# Fitting a helical minibinder to a putative restriction endonuclease domain

A surface that mixes charged and nonpolar side chains poses a double problem: a binder must cover the nonpolar patches without leaving nearby charges short of both water and a partner. The target here, a putative restriction endonuclease domain-containing protein from Archangiaceae, presents such a surface to a 63-residue minibinder.

Target sequence: MNALTLGSPVTAHLEAYPSRRPGALPRAVRPVNPRAAALHAYATSQLGAELISTYGAGRGIPGSWLLLSGLEIHLGQSLLAPDLMGWRREHLPRLPRNSSGIALAPDWVCEVLSHPDERAQLLPLYAREGIPHVWLVDPEVRTLEELELDGRRYSLRALHSGAETIRAEPFSALELSLRLLWAE

Starting binder: SSALDRYMSRIESELEEVRERRKKRDEDGDDDDDEEEDERDRLLEEDLEELLESLQELKKKSQ

The predicted pose of the binder on its target:
Amino acid sequence: MNALTLGSPVTAHLEAYPSRRPGALPRAVRPVNPRAAALHAYATSQLGAELISTYGAGRGIPGSWLLLSGLEIHLGQSLLAPDLMGWRREHLPRLPRNSSGIALAPDWVCEVLSHPDERAQLLPLYAREGIPHVWLVDPEVRTLEELELDGRRYSLRALHSGAETIRAEPFSALELSLRLLWAE
Amino acid sequence: SSALDRYMSRIESELEEVRERRKKRDEDGDDDDDEEEDERDRLLEEDLEELLESLQELKKKSQ
Repeated sequence: MNALTLGSPVTAHLEAYPSRRPGALPRAVRPVNPRAAALHAYATSQLGAELISTYGAGRGIPGSWLLLSGLEIHLGQSLLAPDLMGWRREHLPRLPRNSSGIALAPDWVCEVLSHPDERAQLLPLYAREGIPHVWLVDPEVRTLEELELDGRRYSLRALHSGAETIRAEPFSALELSLRLLWAE
Repeated sequence: SSALDRYMSRIESELEEVRERRKKRDEDGDDDDDEEEDERDRLLEEDLEELLESLQELKKKSQ
């Protein structure tokens, strides 16, 4: 369901859709090639599992997070669906009964990139909504960009790559081995 | 530093490809219906330029 576009020609998507665009933008050309889709799914799933294992323990645990994947969320005039998203439990203690109505901006999002256009299209949208932390994961080049909002734009805190073991904000208690994200 | 250098080289190649696409589009004189593609390429070009600047700064500070 997605559709809409903002990654396919933005005009067509906005015109054909009630201006709702999944994925923040539908990726401009989502990889229709099965390998690229598998790499995306693998990295997303592995990262989600690592984060949930350390930070997803649930309500009442200090420092825990509510972590989701694949959900469309409505922020301001935007419809966003980051590949992974998270709220500190202090800000969003549990899923609302009506999850399709989450209007609170995540404290962190991650996009697992499958096309170069996504970075350029998504970062301004995330910045406008005030999301403090963004990770961009590229399974083709095996990188993770650690971004932090600085005013109206993101600042690159670090570029991590390959098989590094990292501690990246906002999840610095997790010692993340990047090797886990790549399907090989 | 070698991994950072390889990533920067890849970003430079992508930037060159975007610039070449835009140049060819301009030279073909097509007026057309490429406006949305060119806007996408313009945003991509700007983003890649900024990313390279950020990576260069990161490299300088880590040396």

All structures are computed, and each change in binding reflects how a structure prediction model rates the variant's interface, not a measurement.

The binder starts with two helices against the target. Helix 1 lies by the target's V141, T143 and E145, while helix 2 runs past its D117, R119, R153, L156 and L159. Each trial mutates the parent, the best design so far, and is compared with it.

## Trial 1: L51Q

With L51Q, predicted binding drops. The parent's L51, in helix 2, packs against the target's R119, whose side chain offers a hydrocarbon stretch below its charged tip. Glutamine probably suits that stretch less well, although the variant has no reliable pose to confirm this. L51 stays.

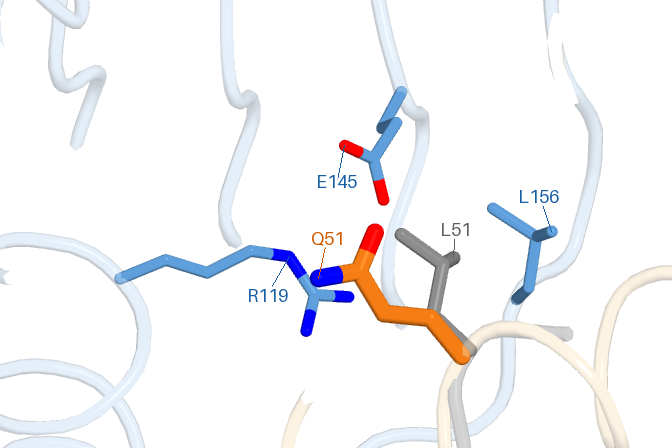
L51Q near the target's R119, E145 and L156, with the old side chain gray, the new one orange and target residues blue. In every panel, a dashed line is a polar contact in that particular model; the discussion ignores those that don't recur across predictions.

## Trial 2: Y7F

Relative to the parent, Y7F leaves predicted binding about the same. Y7, in helix 1, rests on the target's V141, T143 and L159 and hydrogen-bonds to E145. Phenylalanine keeps the packing but lacks the hydroxyl, so that hydrogen bond seems to add little. The parent is retained.

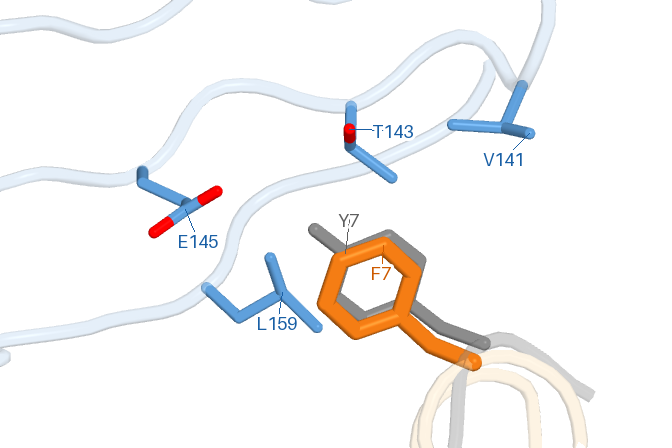
Y7F beside the target's V141, T143, E145 and L159.

## Trial 3: L51D

If L51D is introduced, binding is predicted to weaken sharply. Aspartate might seem a natural partner for the target's R119, but the model cannot place this variant with confidence. Together with L51Q, this suggests that the position needs nonpolar bulk, with the target's E145 possibly repelling an acid. The mutation is discarded.

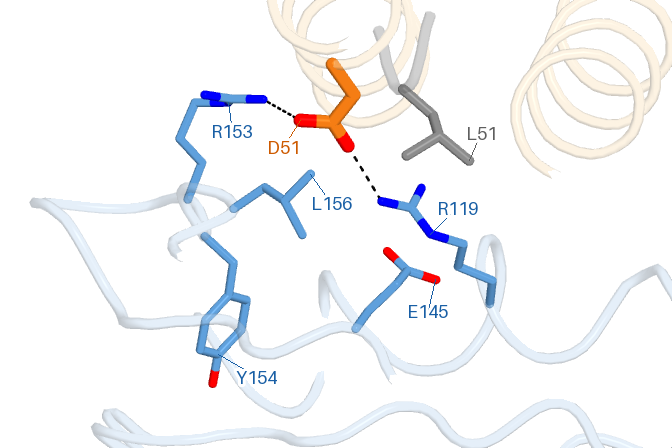
L51D among the target's R119, E145, R153, Y154 and L156.

## Trial 4: Y7K and V18A

With Y7K and V18A, modelled binding rises. K7 gives up the ring's packing on the target's T143 and L159, still lies against V141, and forms salt bridges with D138 and E145. Position 18, also in helix 1, has no lasting target contact before or after. Elsewhere, L51 gains the target's E145, while R10 loses V141, L55 loses L156 and L58 loses A158.

Charge pairing is a plausible source of the gain, but neither mutation is tested alone. Both pass into the new parent.

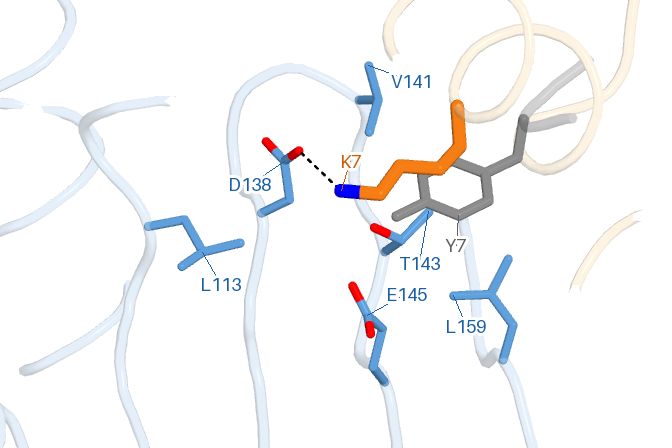
Y7K with the target's D138, V141, T143 and E145.

## Trial 5: L55K and L58H

Against this parent, L55K with L58H makes predicted binding much worse. These helix 2 leucines cover the target's L159 and L156, respectively, and the variant's pose is uncertain. Polar replacements probably match this nonpolar patch poorly, though their separate effects are unknown. Both leucines remain.

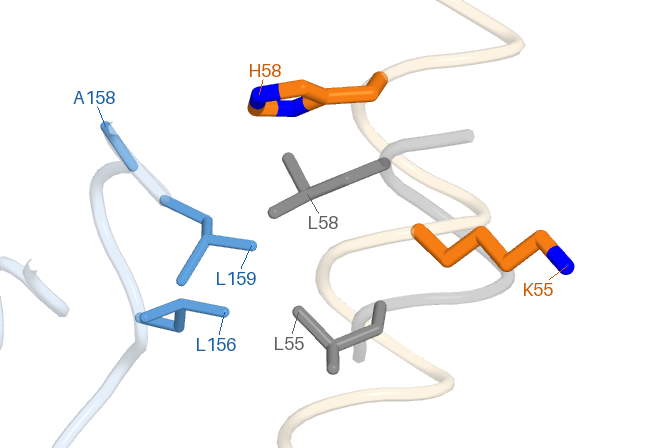
L55K and L58H, laid onto the parent's pose, near the target's L156, A158 and L159.

## Trial 6: K7Y and D47V

If K7Y and D47V are made together, binding is expected to weaken greatly. In the parent, K7 pairs with the target's D138 and E145, while D47 in helix 2 packs on R119 and A120 and pairs with R119. Neither replacement can form a salt bridge, and no dependable pose emerges. Tyrosine was tolerated in the starting design, which casts suspicion on D47V without isolating it. Neither is kept.

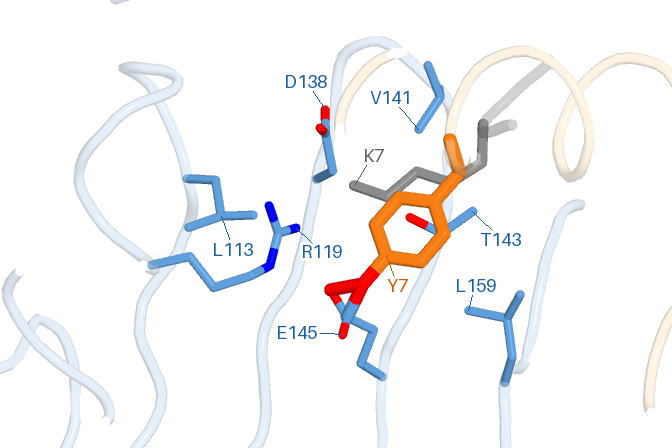
K7Y near the target's D138, V141, T143 and E145.

## Trial 7: A3M and L44T

With A3M and L44T, computed binding holds steady. A3 in helix 1 only grazes the target around V141 and S161, whereas M3 packs on E140. In helix 2, L44 brushes P116, D117 and A120, while T44 brushes R153. The binder adopts a different pose, so these contacts may reflect the move as much as the side chains. The parent stands.

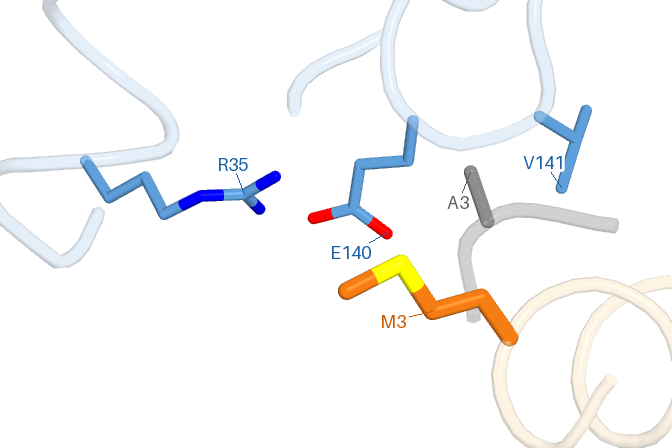
A3M near the target's R35, E140 and V141, with the old binder laid onto the new pose.

## Trial 8: L55S

Relative to the parent, L55S worsens predicted binding. Serine is too short and polar to reproduce the leucine's packing on the target's L159, and the model finds no convincing pose. Made alone, this mutation supports a need for hydrophobic cover here. L55 stays.

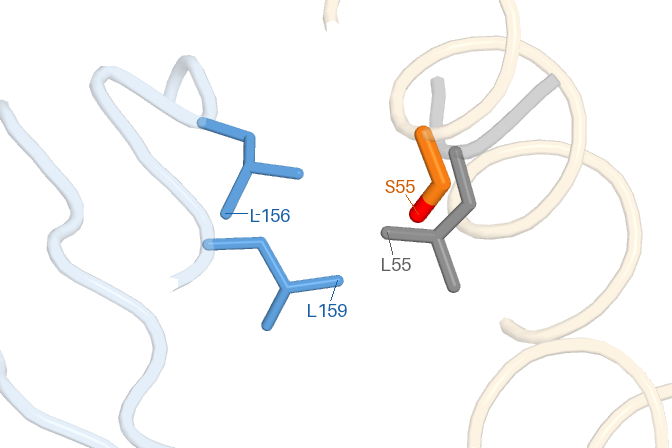
L55S beside the target's L156 and L159.

## Trial 9: E14R and D47A

If E14R and D47A are introduced, modelled binding falls steeply. E14 in helix 1 packs on the target's P116, and D47 pairs with R119. The mutations reverse one charge and remove the other, leaving the pose unresolved. Losing the partner for R119 would fit trial 6 as well, but E14R may contribute. Both are dropped.

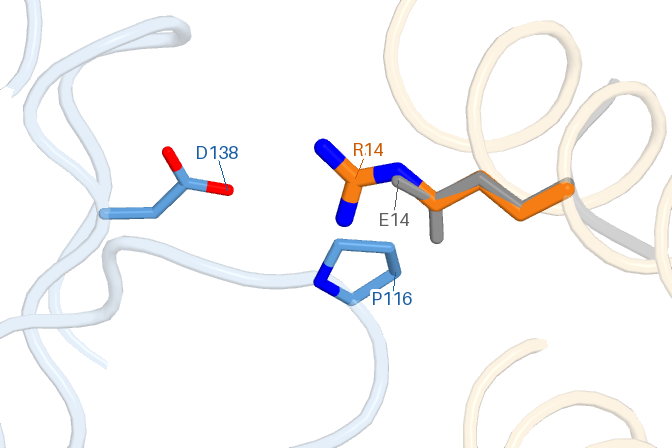
E14R, laid onto the parent's pose, near the target's P116 and D138.

## Trial 10: E14D and L55G

With E14D and L55G, predicted binding drops a long way. Aspartate shortens the side chain resting on the target's P116, while glycine removes the one covering L159 and tends to destabilize helices. No trustworthy pose results. The loss agrees with L55S, but cannot be assigned to position 55 alone. The parent is unchanged.

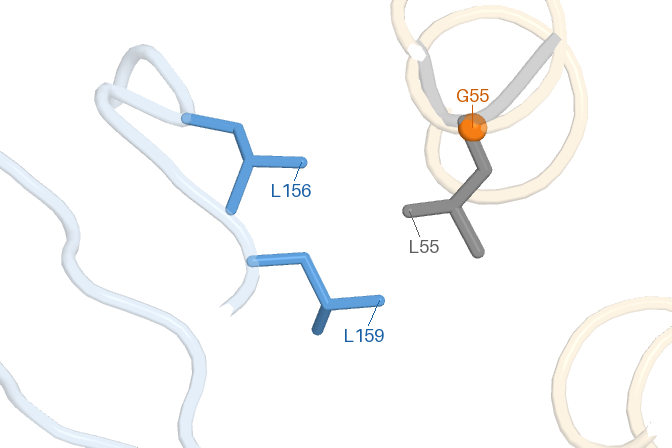
L55G, laid onto the parent's pose, near the target's L156 and L159.

## Trial 11: L44V

Compared with the parent, L44V improves predicted binding. L44 only skims the target's P116, D117 and A120, and V44 makes no steady contact, so its own contacts do not explain the gain.

The pose shifts, however. The binder's R10 now packs on the target's P116, E39 forms a salt bridge with R152, and L43 packs on R153. In exchange, K7 loses its salt bridge to E145, E14 leaves P116 and R40 leaves D117. The smaller side chain may let the helices settle more favorably. This variant becomes the parent.

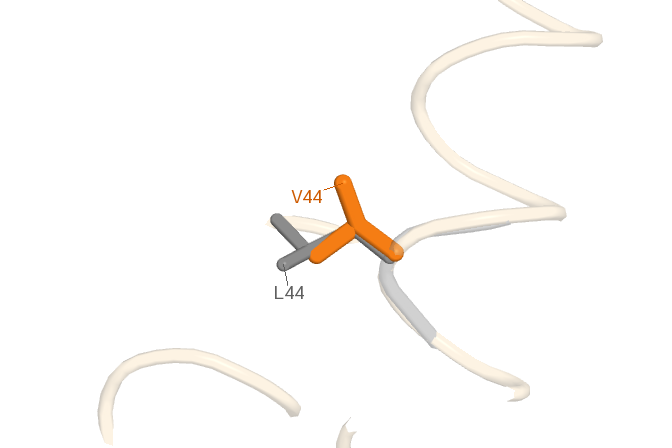
L44V, with the old binder laid onto the new pose and no target residue close enough to draw.

## Trial 12: K7N and D47E

If K7N and D47E are combined, binding is predicted to weaken severely. The parent's K7 pairs with the target's D138 and packs on V141, while D47 now only lightly touches R119, L123, R153 and Y154. Asparagine lacks lysine's charge and reach, and glutamate keeps the acid but lengthens it. Either could matter, and the pose is too uncertain to tell. Neither is carried forward.

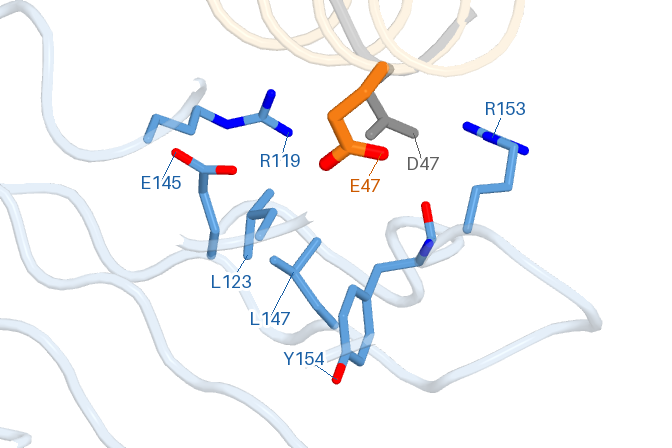
D47E, laid onto the parent's pose, near the target's R119, L123, R153 and Y154.

## Trial 13: K7R

With K7R, binding drops sharply in the model. Arginine preserves the positive charge, yet the variant cannot be placed reliably. Its broad, flat guanidinium group may not fit where lysine lies along the target's V141 to reach D138. Charge alone appears insufficient, and K7 stays.

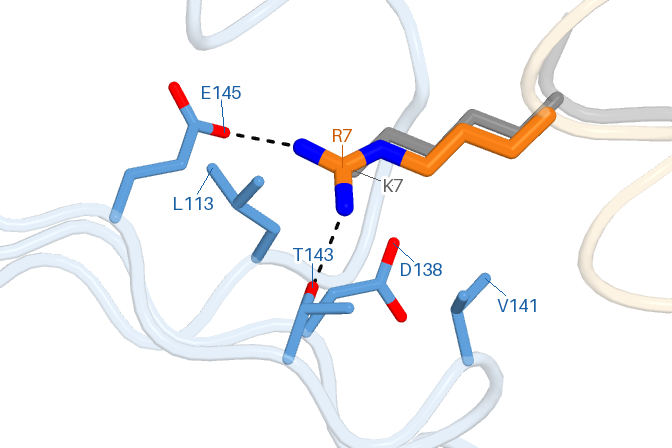
K7R among the target's L113, D138, V141, T143 and E145.

## Trial 14: L58F

Relative to the parent, L58F makes predicted binding far worse. L58 now packs against the target's S161, and the phenylalanine variant has no credible pose. Both side chains are hydrophobic, so the ring's size or rigidity is the likelier difficulty. L58 is retained.

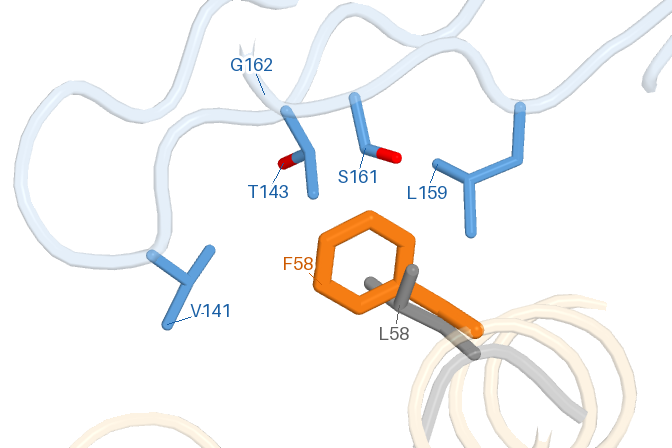
L58F, laid onto the parent's pose, near the target's V141, T143, L159 and S161.

## Trial 15: E46H

If E46H is introduced, binding is expected to weaken greatly. E46 in helix 2 packs on the target's R153 and forms a salt bridge with it. The largely neutral histidine keeps the packing but offers a hydrogen bond instead. One turn along, the binder's E50 also loses its salt bridge to R153 and its hydrogen bond to the backbone of L156. The glutamates appear to work as a unit, and E46 stays.

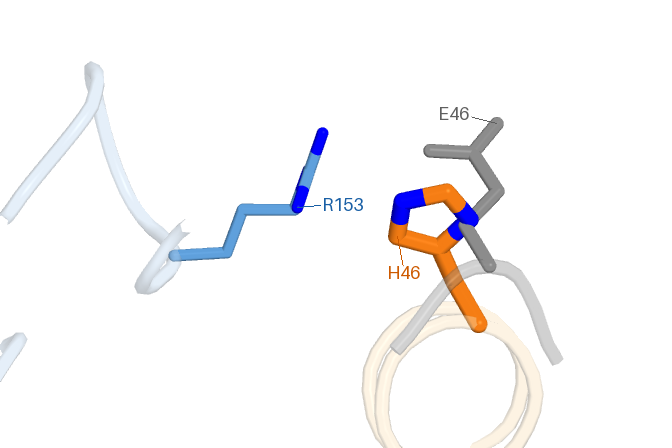
E46H against the target's R153.

## Trial 16: R10Y

With R10Y, predicted binding rises. Both side chains pack from helix 1 onto the target's P116, so the partner is unchanged. Aromatic rings often stack well against proline, and a better fit of that kind may account for the gain. Y10 enters the parent.

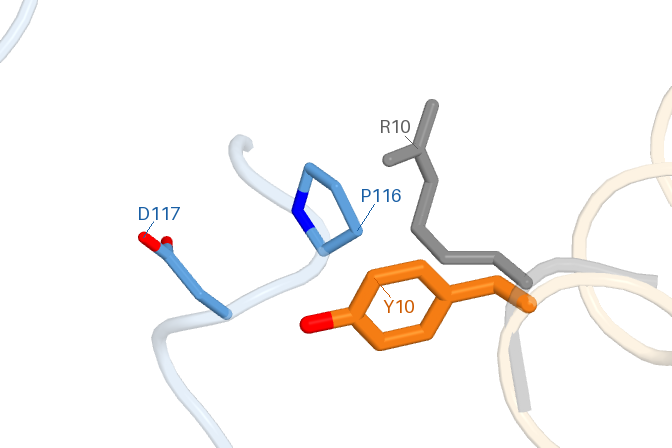
R10Y beside the target's P116 and D117.

## Trial 17: E17R

Against this parent, E17R leaves modelled binding essentially unchanged. Neither side chain at this helix 1 position holds a contact with the target, which probably explains why reversing the charge is tolerated. The mutation is not adopted.

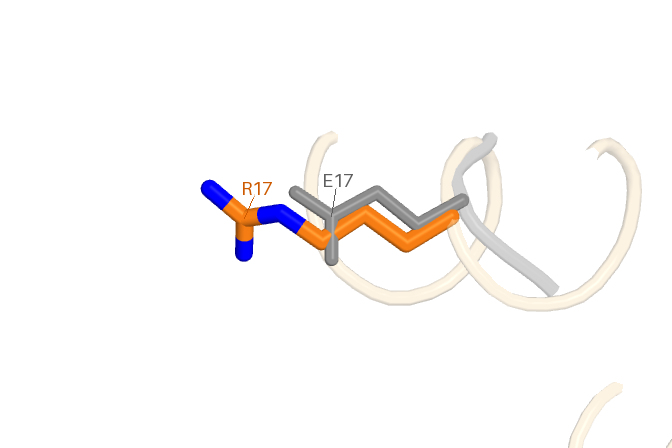
E17R, with no target residue close enough to draw.

## The resulting design

The best design carries Y7K, R10Y, V18A and L44V. Its predicted binding is far better than that of the starting binder, and its interface is modelled with confidence.

Final binder: SSALDRKMSYIESELEEARERRKKRDEDGDDDDDEEEDERDRLVEEDLEELLESLQELKKKSQ

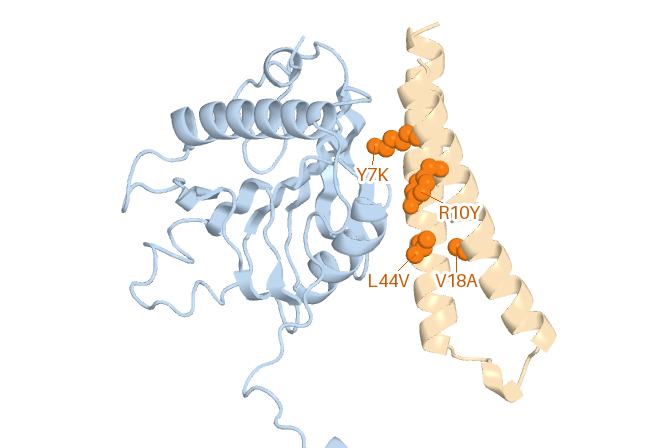
The whole final complex, with the target pale blue, the binder pale orange and side chains that differ from the start as orange spheres.

## What this target wants from a binder

On helix 1, the predictions favor lysine at position 7, pairing with the target's D138 and lying against V141, and tyrosine at position 10 against P116. The binder's A3 and L4 add packing on E140 and V141.

On helix 2, they favor acids facing the target's arginines. E46 and E50 pair with R153, on which L43 also packs, and E50 hydrogen-bonds to the backbone of L156. D47 pairs with R119, although it was only ever mutated alongside another residue. Leucines are favored at 51, against the target's R119 and E145; at 55, which joins S54 on L159; and at 58, against S161. Valine is preferred to leucine at 44, apparently through its effect on the pose.

The predictions argue against polar residues at 51 and 55, against giving up the acid at 46, and against bulkier substitutes of similar chemistry, namely arginine at 7 and phenylalanine at 58.